Client: The target is an Rrf2 family transcriptional regulator from Spirochaetota: MRITTKGRYALKAILFLAKYHDGSPISIKEISSAEHISPEFLEQLFFKLKKAQIISSVRGPGGGFSLSKDLNTISVKDVFDAVGEGLDLTPCTSCDDDTPACVNQEECLSYDVWKAAADQIQGFFGTLSLKNILDGNVRNFFDPEKELN

The starting binder is: GSPSDEAIREIFEEFLEELADEGFDGIIEEAEQGDSLEAQLRWLSRQLGEILRNMEDIDLDTFFVLVAFYEFLKAVLKNQ

This is the structural model for those sequences.
Amino acid sequence: MRITTKGRYALKAILFLAKYHDGSPISIKEISSAEHISPEFLEQLFFKLKKAQIISSVRGPGGGFSLSKDLNTISVKDVFDAVGEGLDLTPCTSCDDDTPACVNQEECLSYDVWKAAADQIQGFFGTLSLKNILDGNVRNFFDPEKELN
Amino acid sequence: GSPSDEAIREIFEEFLEELADEGFDGIIEEAEQGDSLEAQLRWLSRQLGEILRNMEDIDLDTFFVLVAFYEFLKAVLKNQ
Repeated sequence: MRITTKGRYALKAILFLAKYHDGSPISIKEISSAEHISPEFLEQLFFKLKKAQIISSVRGPGGGFSLSKDLNTISVKDVFDAVGEGLDLTPCTSCDDDTPACVNQEECLSYDVWKAAADQIQGFFGTLSLKNILDGNVRNFFDPEKELN
Repeated sequence: GSPSDEAIREIFEEFLEELADEGFDGIIEEAEQGDSLEAQLRWLSRQLGEILRNMEDIDLDTFFVLVAFYEFLKAVLKNQ
């Protein structure tokens, strides 16, 4: 059960962009150097984020990317959904499309556990905004009294 | 244990490896002293919640490992 490289890098890239959103568009090259993500991979991620209207682009010299929305309106789940595989739980690894490998009852039972956990994790990330992360304002999401209520 | 417990333990151990890679070996050693899988899960859930509540500077890689594991433990404990 893992947050994918695609989801992790999309968040790293967009949070880097958010730190400088007050000024100028930021180039793929700048983000690639800062976050150690290949330019080609960032181009794929940013194409999807642009299609989801989370970011916009500026062509030409001094061009790049900037945020299209207020940080408090973009959840972590929104970023994951935009890139398509931001949070992906591997089903039973013995079960692929071309083989009837899922004859092991234990492997099939673990799929239901994986799915329940994925739904829980996705639900949480739907409540967590990019502004919460940048401001470091996440304490209330783990408050035992709030969970009991 | 039961087949469900074996599946939970395999996933739990996979998360423990990820947590150790983030430098939380001491918490793992304490959790392994629990009398049962459920006791280990409950203790670790409480510790992860405390870490997350007291996190002042969010390191993205560490944060997502902790959150994913915390939410997994909550999901599993809800179904126990």

Consultant: Every structure and outcome here comes from a computer prediction, with nothing measured in the laboratory.

Client: What happens with Phe15 to Trp and Asp61 to Glu in the binder?

Consultant: That variant is a poorer predicted binder than the start. Trp15 rests against the target's Met1, as Phe did. Asp61 forms salt bridges with target Arg8 and Lys12, but the longer Glu keeps only Arg8, which may account for the loss.

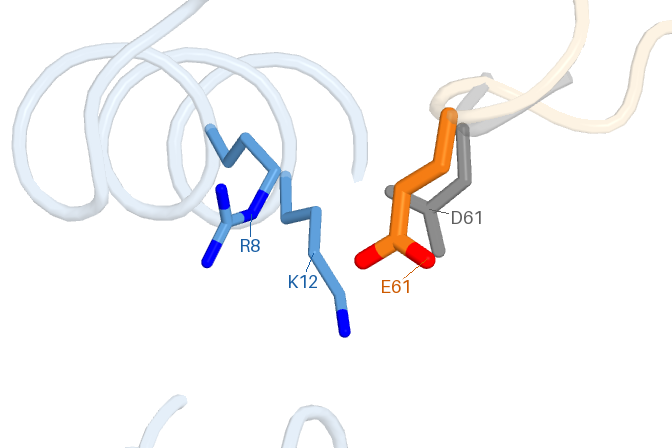
Asp61 to Glu near Arg8 and Lys12, with the old side chain gray, the new one orange and target residues blue. Here and below, any dashes link polar atoms that lie close in one sampled model; the discussion ignores those that don't recur across predictions.

Client: How about Ile8 to Asn, Glu14 to Thr and Phe15 to Ile?

Consultant: Together they are predicted to destabilize the complex. Ile8 packs against target Val113, Phe15 against Met1, and Glu14 grazes Met1 and Trp114. None of the replacements holds a steady contact, so the binder's first helix probably loses grip.

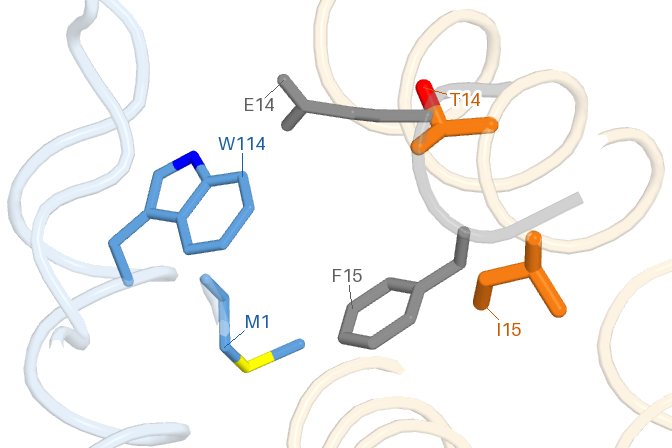
Phe15 to Ile and Glu14 to Thr, with target Met1 and Trp114.

Client: And Glu29 to Arg with Ala75 to Leu?

Consultant: A large predicted gain, making this the current lead. Ala75 touches only target Gln120, whereas Leu also reaches Ala116 and Ala117. Small alanines leave room on a helix surface for a larger hydrophobic partner. Position 29 makes no steady target contact either way, so Leu75 is the likelier cause, though it is not tested alone.

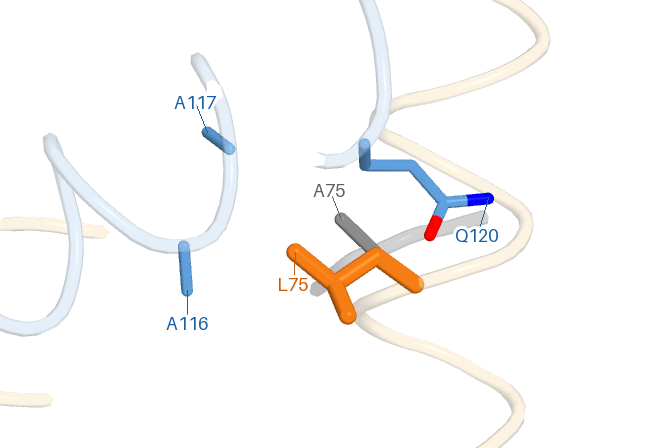
Ala75 to Leu, with target Ala116, Ala117 and Gln120.

Client: On that lead, what about Arg42 to His and Arg53 to Phe?

Consultant: The pair is predicted to be tolerated, with no real difference, so the lead stays. Phe53 gives up Arg's hydrogen bonds to target Arg139 and Phe142 but lies along Arg139, Phe142, Asp143 and Pro144, perhaps an even trade. Neither residue at 42 engages the target.

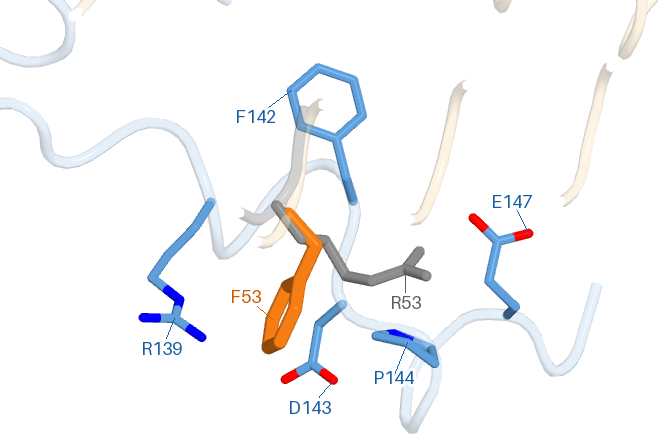
Arg53 to Phe, with target Arg139, Phe142, Asp143 and Pro144.

Client: Phe15 to Ala with Glu50 to Asp?

Consultant: This variant is far less likely to bind, by the model. Ala15 cannot reach target Met1, and the binder's Ala68 loses target Ile121. Position 50 has no steady contact before or after, so I suspect the gap left by the ring.

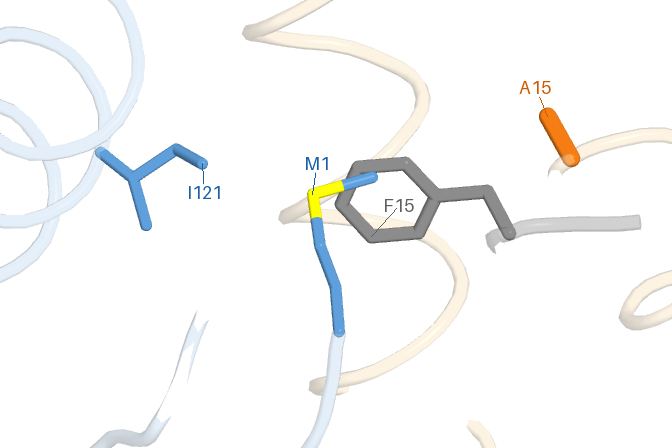
Phe15 to Ala, with target Met1 and Ile121.

Client: What of Phe63 to Trp, Val67 to Ala and Glu71 to Val?

Consultant: They give a predicted loss. Trp63 keeps target Leu128, Val138 and Phe142 and adds Ile133. However, Ala67 loses Phe124, and Val71, with no polar group, gives up the hydrogen bond to Gln120 while gaining some packing. Any of the three could be responsible.

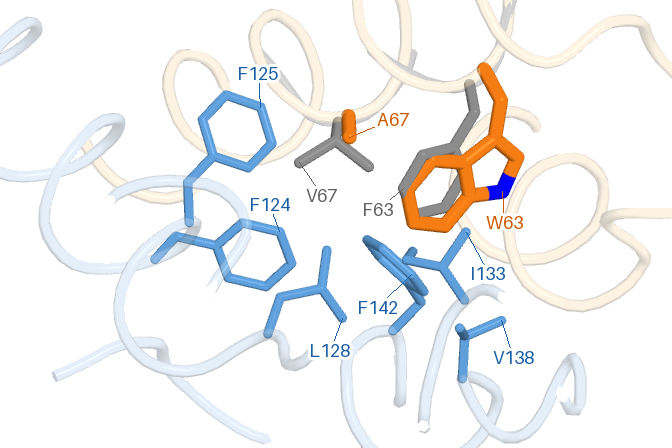
Phe63 to Trp and Val67 to Ala, with target Phe124, Phe125, Leu128, Ile133, Val138 and Phe142.

Client: Glu10 to Ala and Phe72 to Leu?

Consultant: The combination is predicted to be very damaging. Phe72 sits against target Ala117, which Leu only brushes, and position 10 has no steady contact in either form. So small a contact difference hardly explains so large a drop.

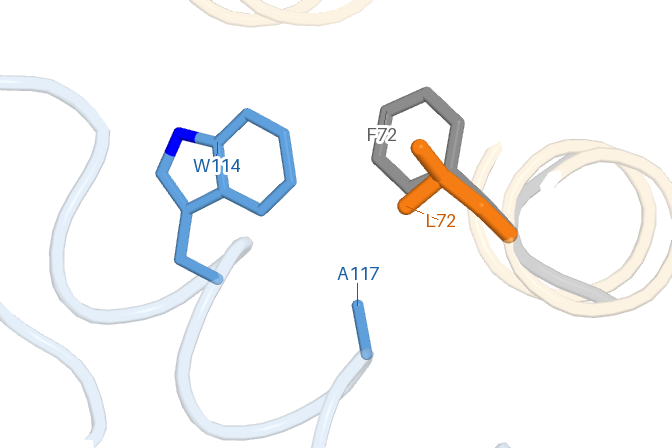
Phe72 to Leu, with target Trp114 and Ala117.

Client: How do Ile11 to Val and Ser45 to Ala fare?

Consultant: They make a better predicted binder, which becomes the current lead. The smaller Val11 keeps target Val113 and Trp114. Ala45 meets target Leu148, a nonpolar contact that Ser lacked. The binder's Glu10 also gains a hydrogen bond to target Ser110, and its Phe15 reaches Trp114, suggesting that the first helix settles differently.

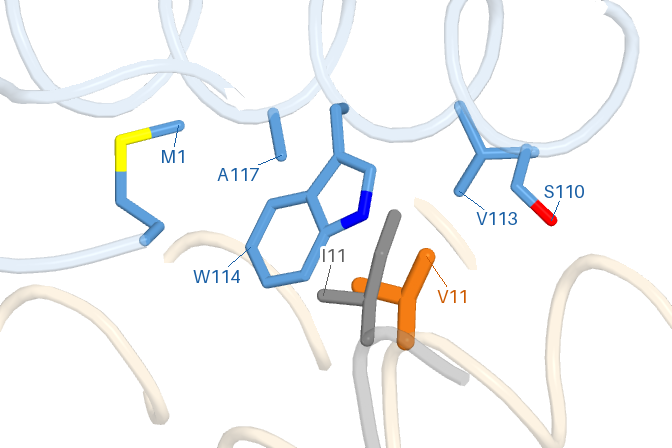
Ile11 to Val, with target Val113 and Trp114.

Client: Ala7 to Thr with Arg53 to Trp?

Consultant: That is a large predicted loss. Thr7 presses on target Ser110 and Val113, which Ala only skims. Trp53 lies against Arg139, Asp143 and Pro144 but loses the hydrogen bond to Phe142's backbone. Phe53 lost that bond without apparent harm, so Trp's bulk or crowding at 7 seems more likely.

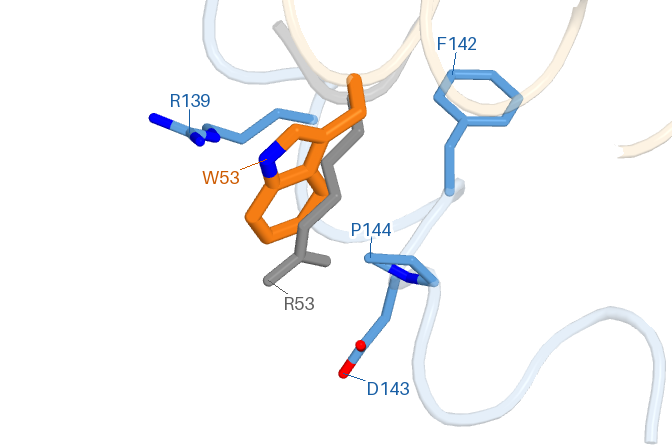
Arg53 to Trp, with target Arg139, Phe142, Asp143 and Pro144.

Client: What about Gly49 to Ile and Lys74 to His?

Consultant: By the model, that variant is less likely to bind. Ile49 packs against target Phe142, Pro144 and Leu148, where Gly made little contact. His74, usually uncharged, replaces the salt bridge to target Glu147 with a hydrogen bond. The lost charge pair may outweigh the added packing.

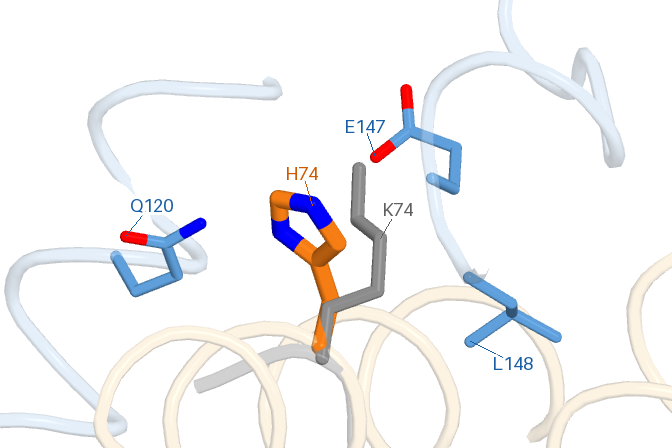
Lys74 to His, with target Glu147.

Client: And Leu52 to Tyr with Lys74 to Val?

Consultant: These are predicted to destabilize the complex severely. Leu52 touches target Phe142, and Tyr extends to Val138 and Arg139, while the binder's Ala45 loses Leu148. Val74 still touches Glu147 but cannot pair with its charge. Both the ring's fit and the missing salt bridge are suspects.

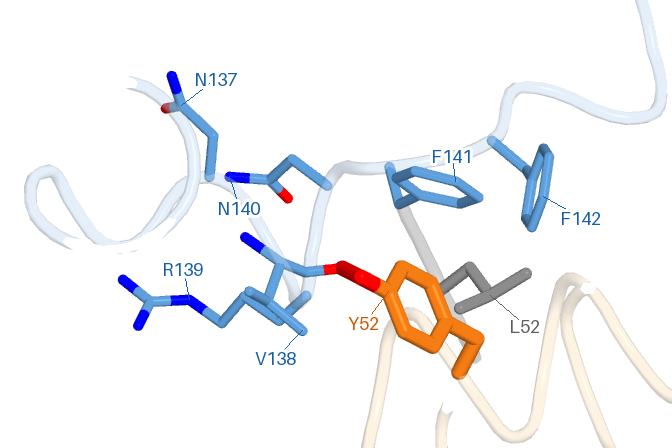
Leu52 to Tyr, with target Val138, Arg139 and Phe142.

Client: Leu52 to Phe and Tyr70 to Ile?

Consultant: The result is a much poorer predicted binder. Phe52 spreads beyond target Phe142 to Val138, Arg139 and Pro144. Ile70 keeps Phe142 and Glu147 and adds Pro144, but has no hydroxyl for Tyr's hydrogen bond to Glu147. Touching more residues need not mean fitting better.

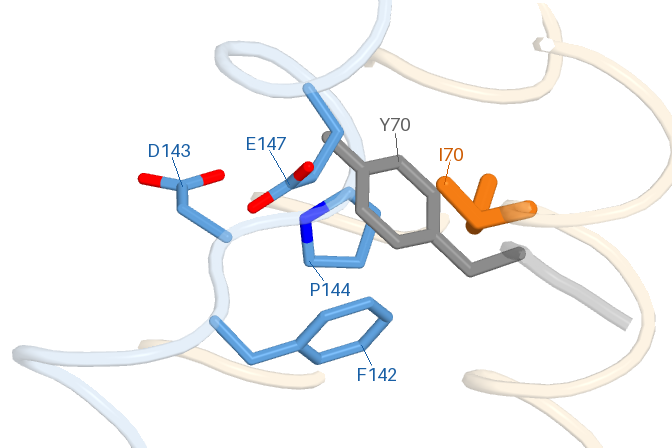
Tyr70 to Ile, with target Phe142, Pro144 and Glu147.

Client: What comes of Pro3 to Tyr, Gln47 to Arg and Phe64 to Leu?

Consultant: The set is predicted to be advantageous and becomes the current lead. Tyr3 keeps Pro's contact with target Val113 and adds Asp112. Leu64 retains target Ile3 and Phe125 and adds Leu11, perhaps fitting that hydrophobic patch better than a rigid ring. Position 47 stays clear of the target. The credit cannot be divided among them.

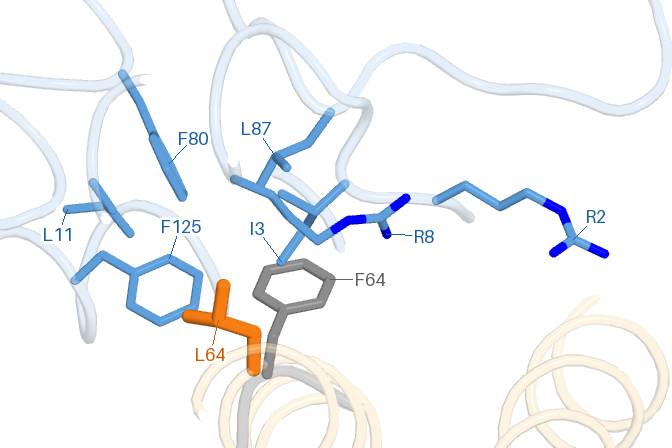
Phe64 to Leu, with target Ile3, Leu11 and Phe125.

Client: Ala7 to Tyr with Asp61 to Glu?

Consultant: A predicted loss. Tyr7 trades target Leu109 for Val113 while keeping Ser110, and the binder's Glu10 loses its hydrogen bond to Ser110, possibly through crowding. Glu61 again pairs with Arg8 but misses Lys12.

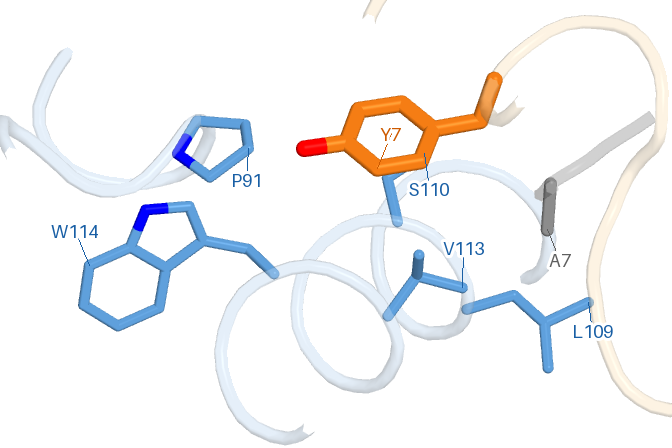
Ala7 to Tyr, with target Leu109, Ser110 and Val113.

Client: How about Ala45 to Leu, Leu52 to Lys and Leu64 to Ile?

Consultant: They are predicted to be highly damaging. Leu45 still meets target Leu148. Lys52 still meets Phe142, but brings a charge to a nonpolar contact. Ile64, branched closer to the backbone, loses target Leu11. Either of those two mismatches could contribute.

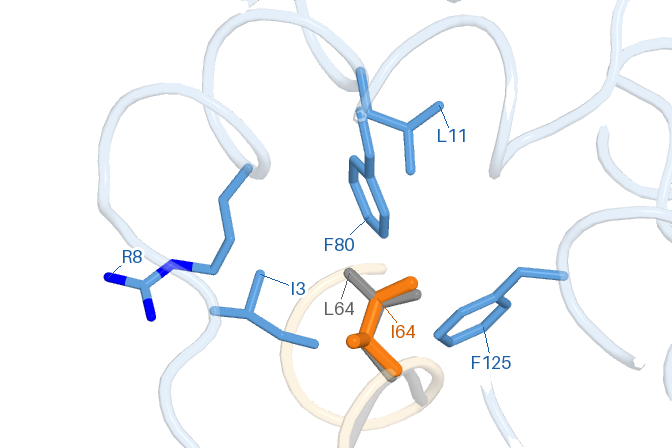
Leu64 to Ile, with target Ile3, Leu11 and Phe125.

Client: Ala7 to Val, Glu14 to Ser and Leu52 to Ala?

Consultant: The model makes this variant much less likely to bind. Val7 shifts from target Leu109 toward Val113, Ser14 keeps Trp114 and adds a hydrogen bond to Met1's backbone, and Ala52 offers Phe142 less surface. The binder's Tyr3 loses target Asp112 and its Leu64 loses Ile3, so poorer overall seating may outweigh the new polar contacts.

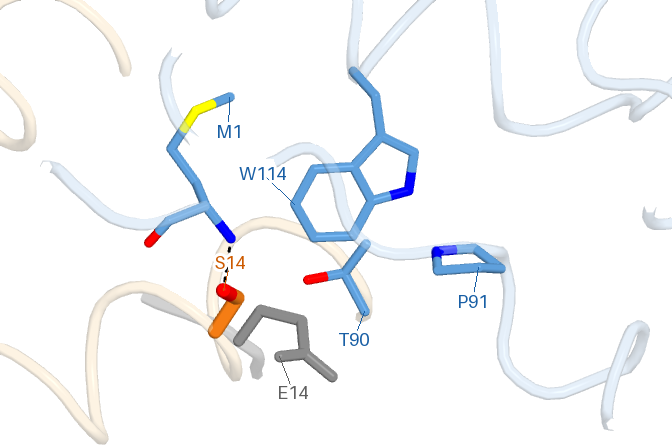
Glu14 to Ser, with target Met1 and Trp114.

Client: And Met55 to Pro with Val67 to Ala?

Consultant: Predicted binding is essentially unchanged, and the lead stays. Met55 only grazes target Arg139, while Pro settles against Val138. Ala67 keeps Phe142 but loses Phe124 and Phe125. The loop contact may compensate, or Val67 may matter less than its contacts suggest.

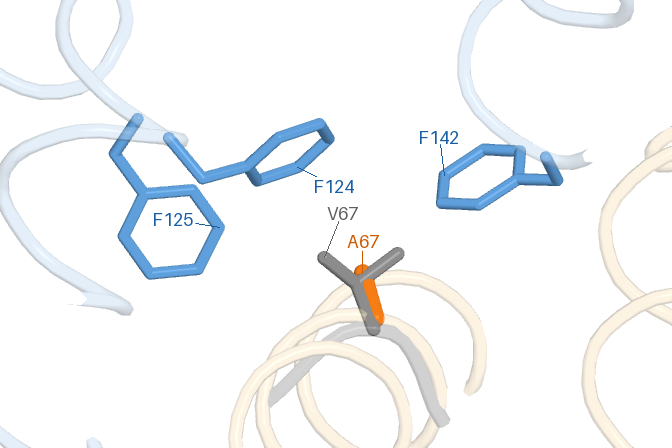
Val67 to Ala, with target Phe124, Phe125 and Phe142.

Client: Which design is best overall?

Consultant: The one carrying Pro3 to Tyr, Ile11 to Val, Glu29 to Arg, Ser45 to Ala, Gln47 to Arg, Phe64 to Leu and Ala75 to Leu. It is a far better predicted binder than the start, with a confidently modelled interface: GSYSDEAIREVFEEFLEELADEGFDGIIREAEQGDSLEAQLRWLARRLGEILRNMEDIDLDTFLVLVAFYEFLKLVLKNQ

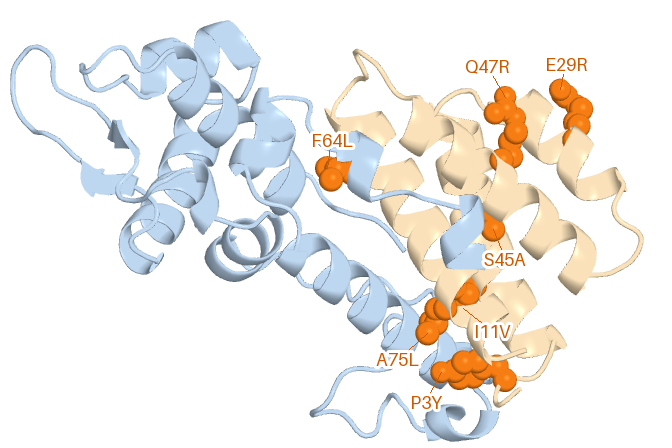
The final complex, with the target pale blue, the binder pale orange and side chains differing from the start as orange spheres.

Client: So what does this target want from a binder?

Consultant: The predictions favor well-fitted hydrophobic side chains, led by the binder's fourth helix: Leu75 over target Ala116 and Ala117, Leu64 against Ile3, Leu11 and Phe125, and Phe63 and Leu52 against Phe142. Toward the binder's start, they favor Tyr3 and Val11 at target Val113, a small Ala7, and Phe15 at Met1. Among polar contacts, they favor Asp61 bridging target Arg8 and Lys12, and Tyr70 and Lys74 holding Glu147.

They argue against enlarging position 7, replacing Phe15 or Leu52, lengthening Asp61 or removing Lys74's charge, while Phe53 and Ala67 each appear in a tolerated variant. Since every variant combines changes, each single-position preference remains an inference.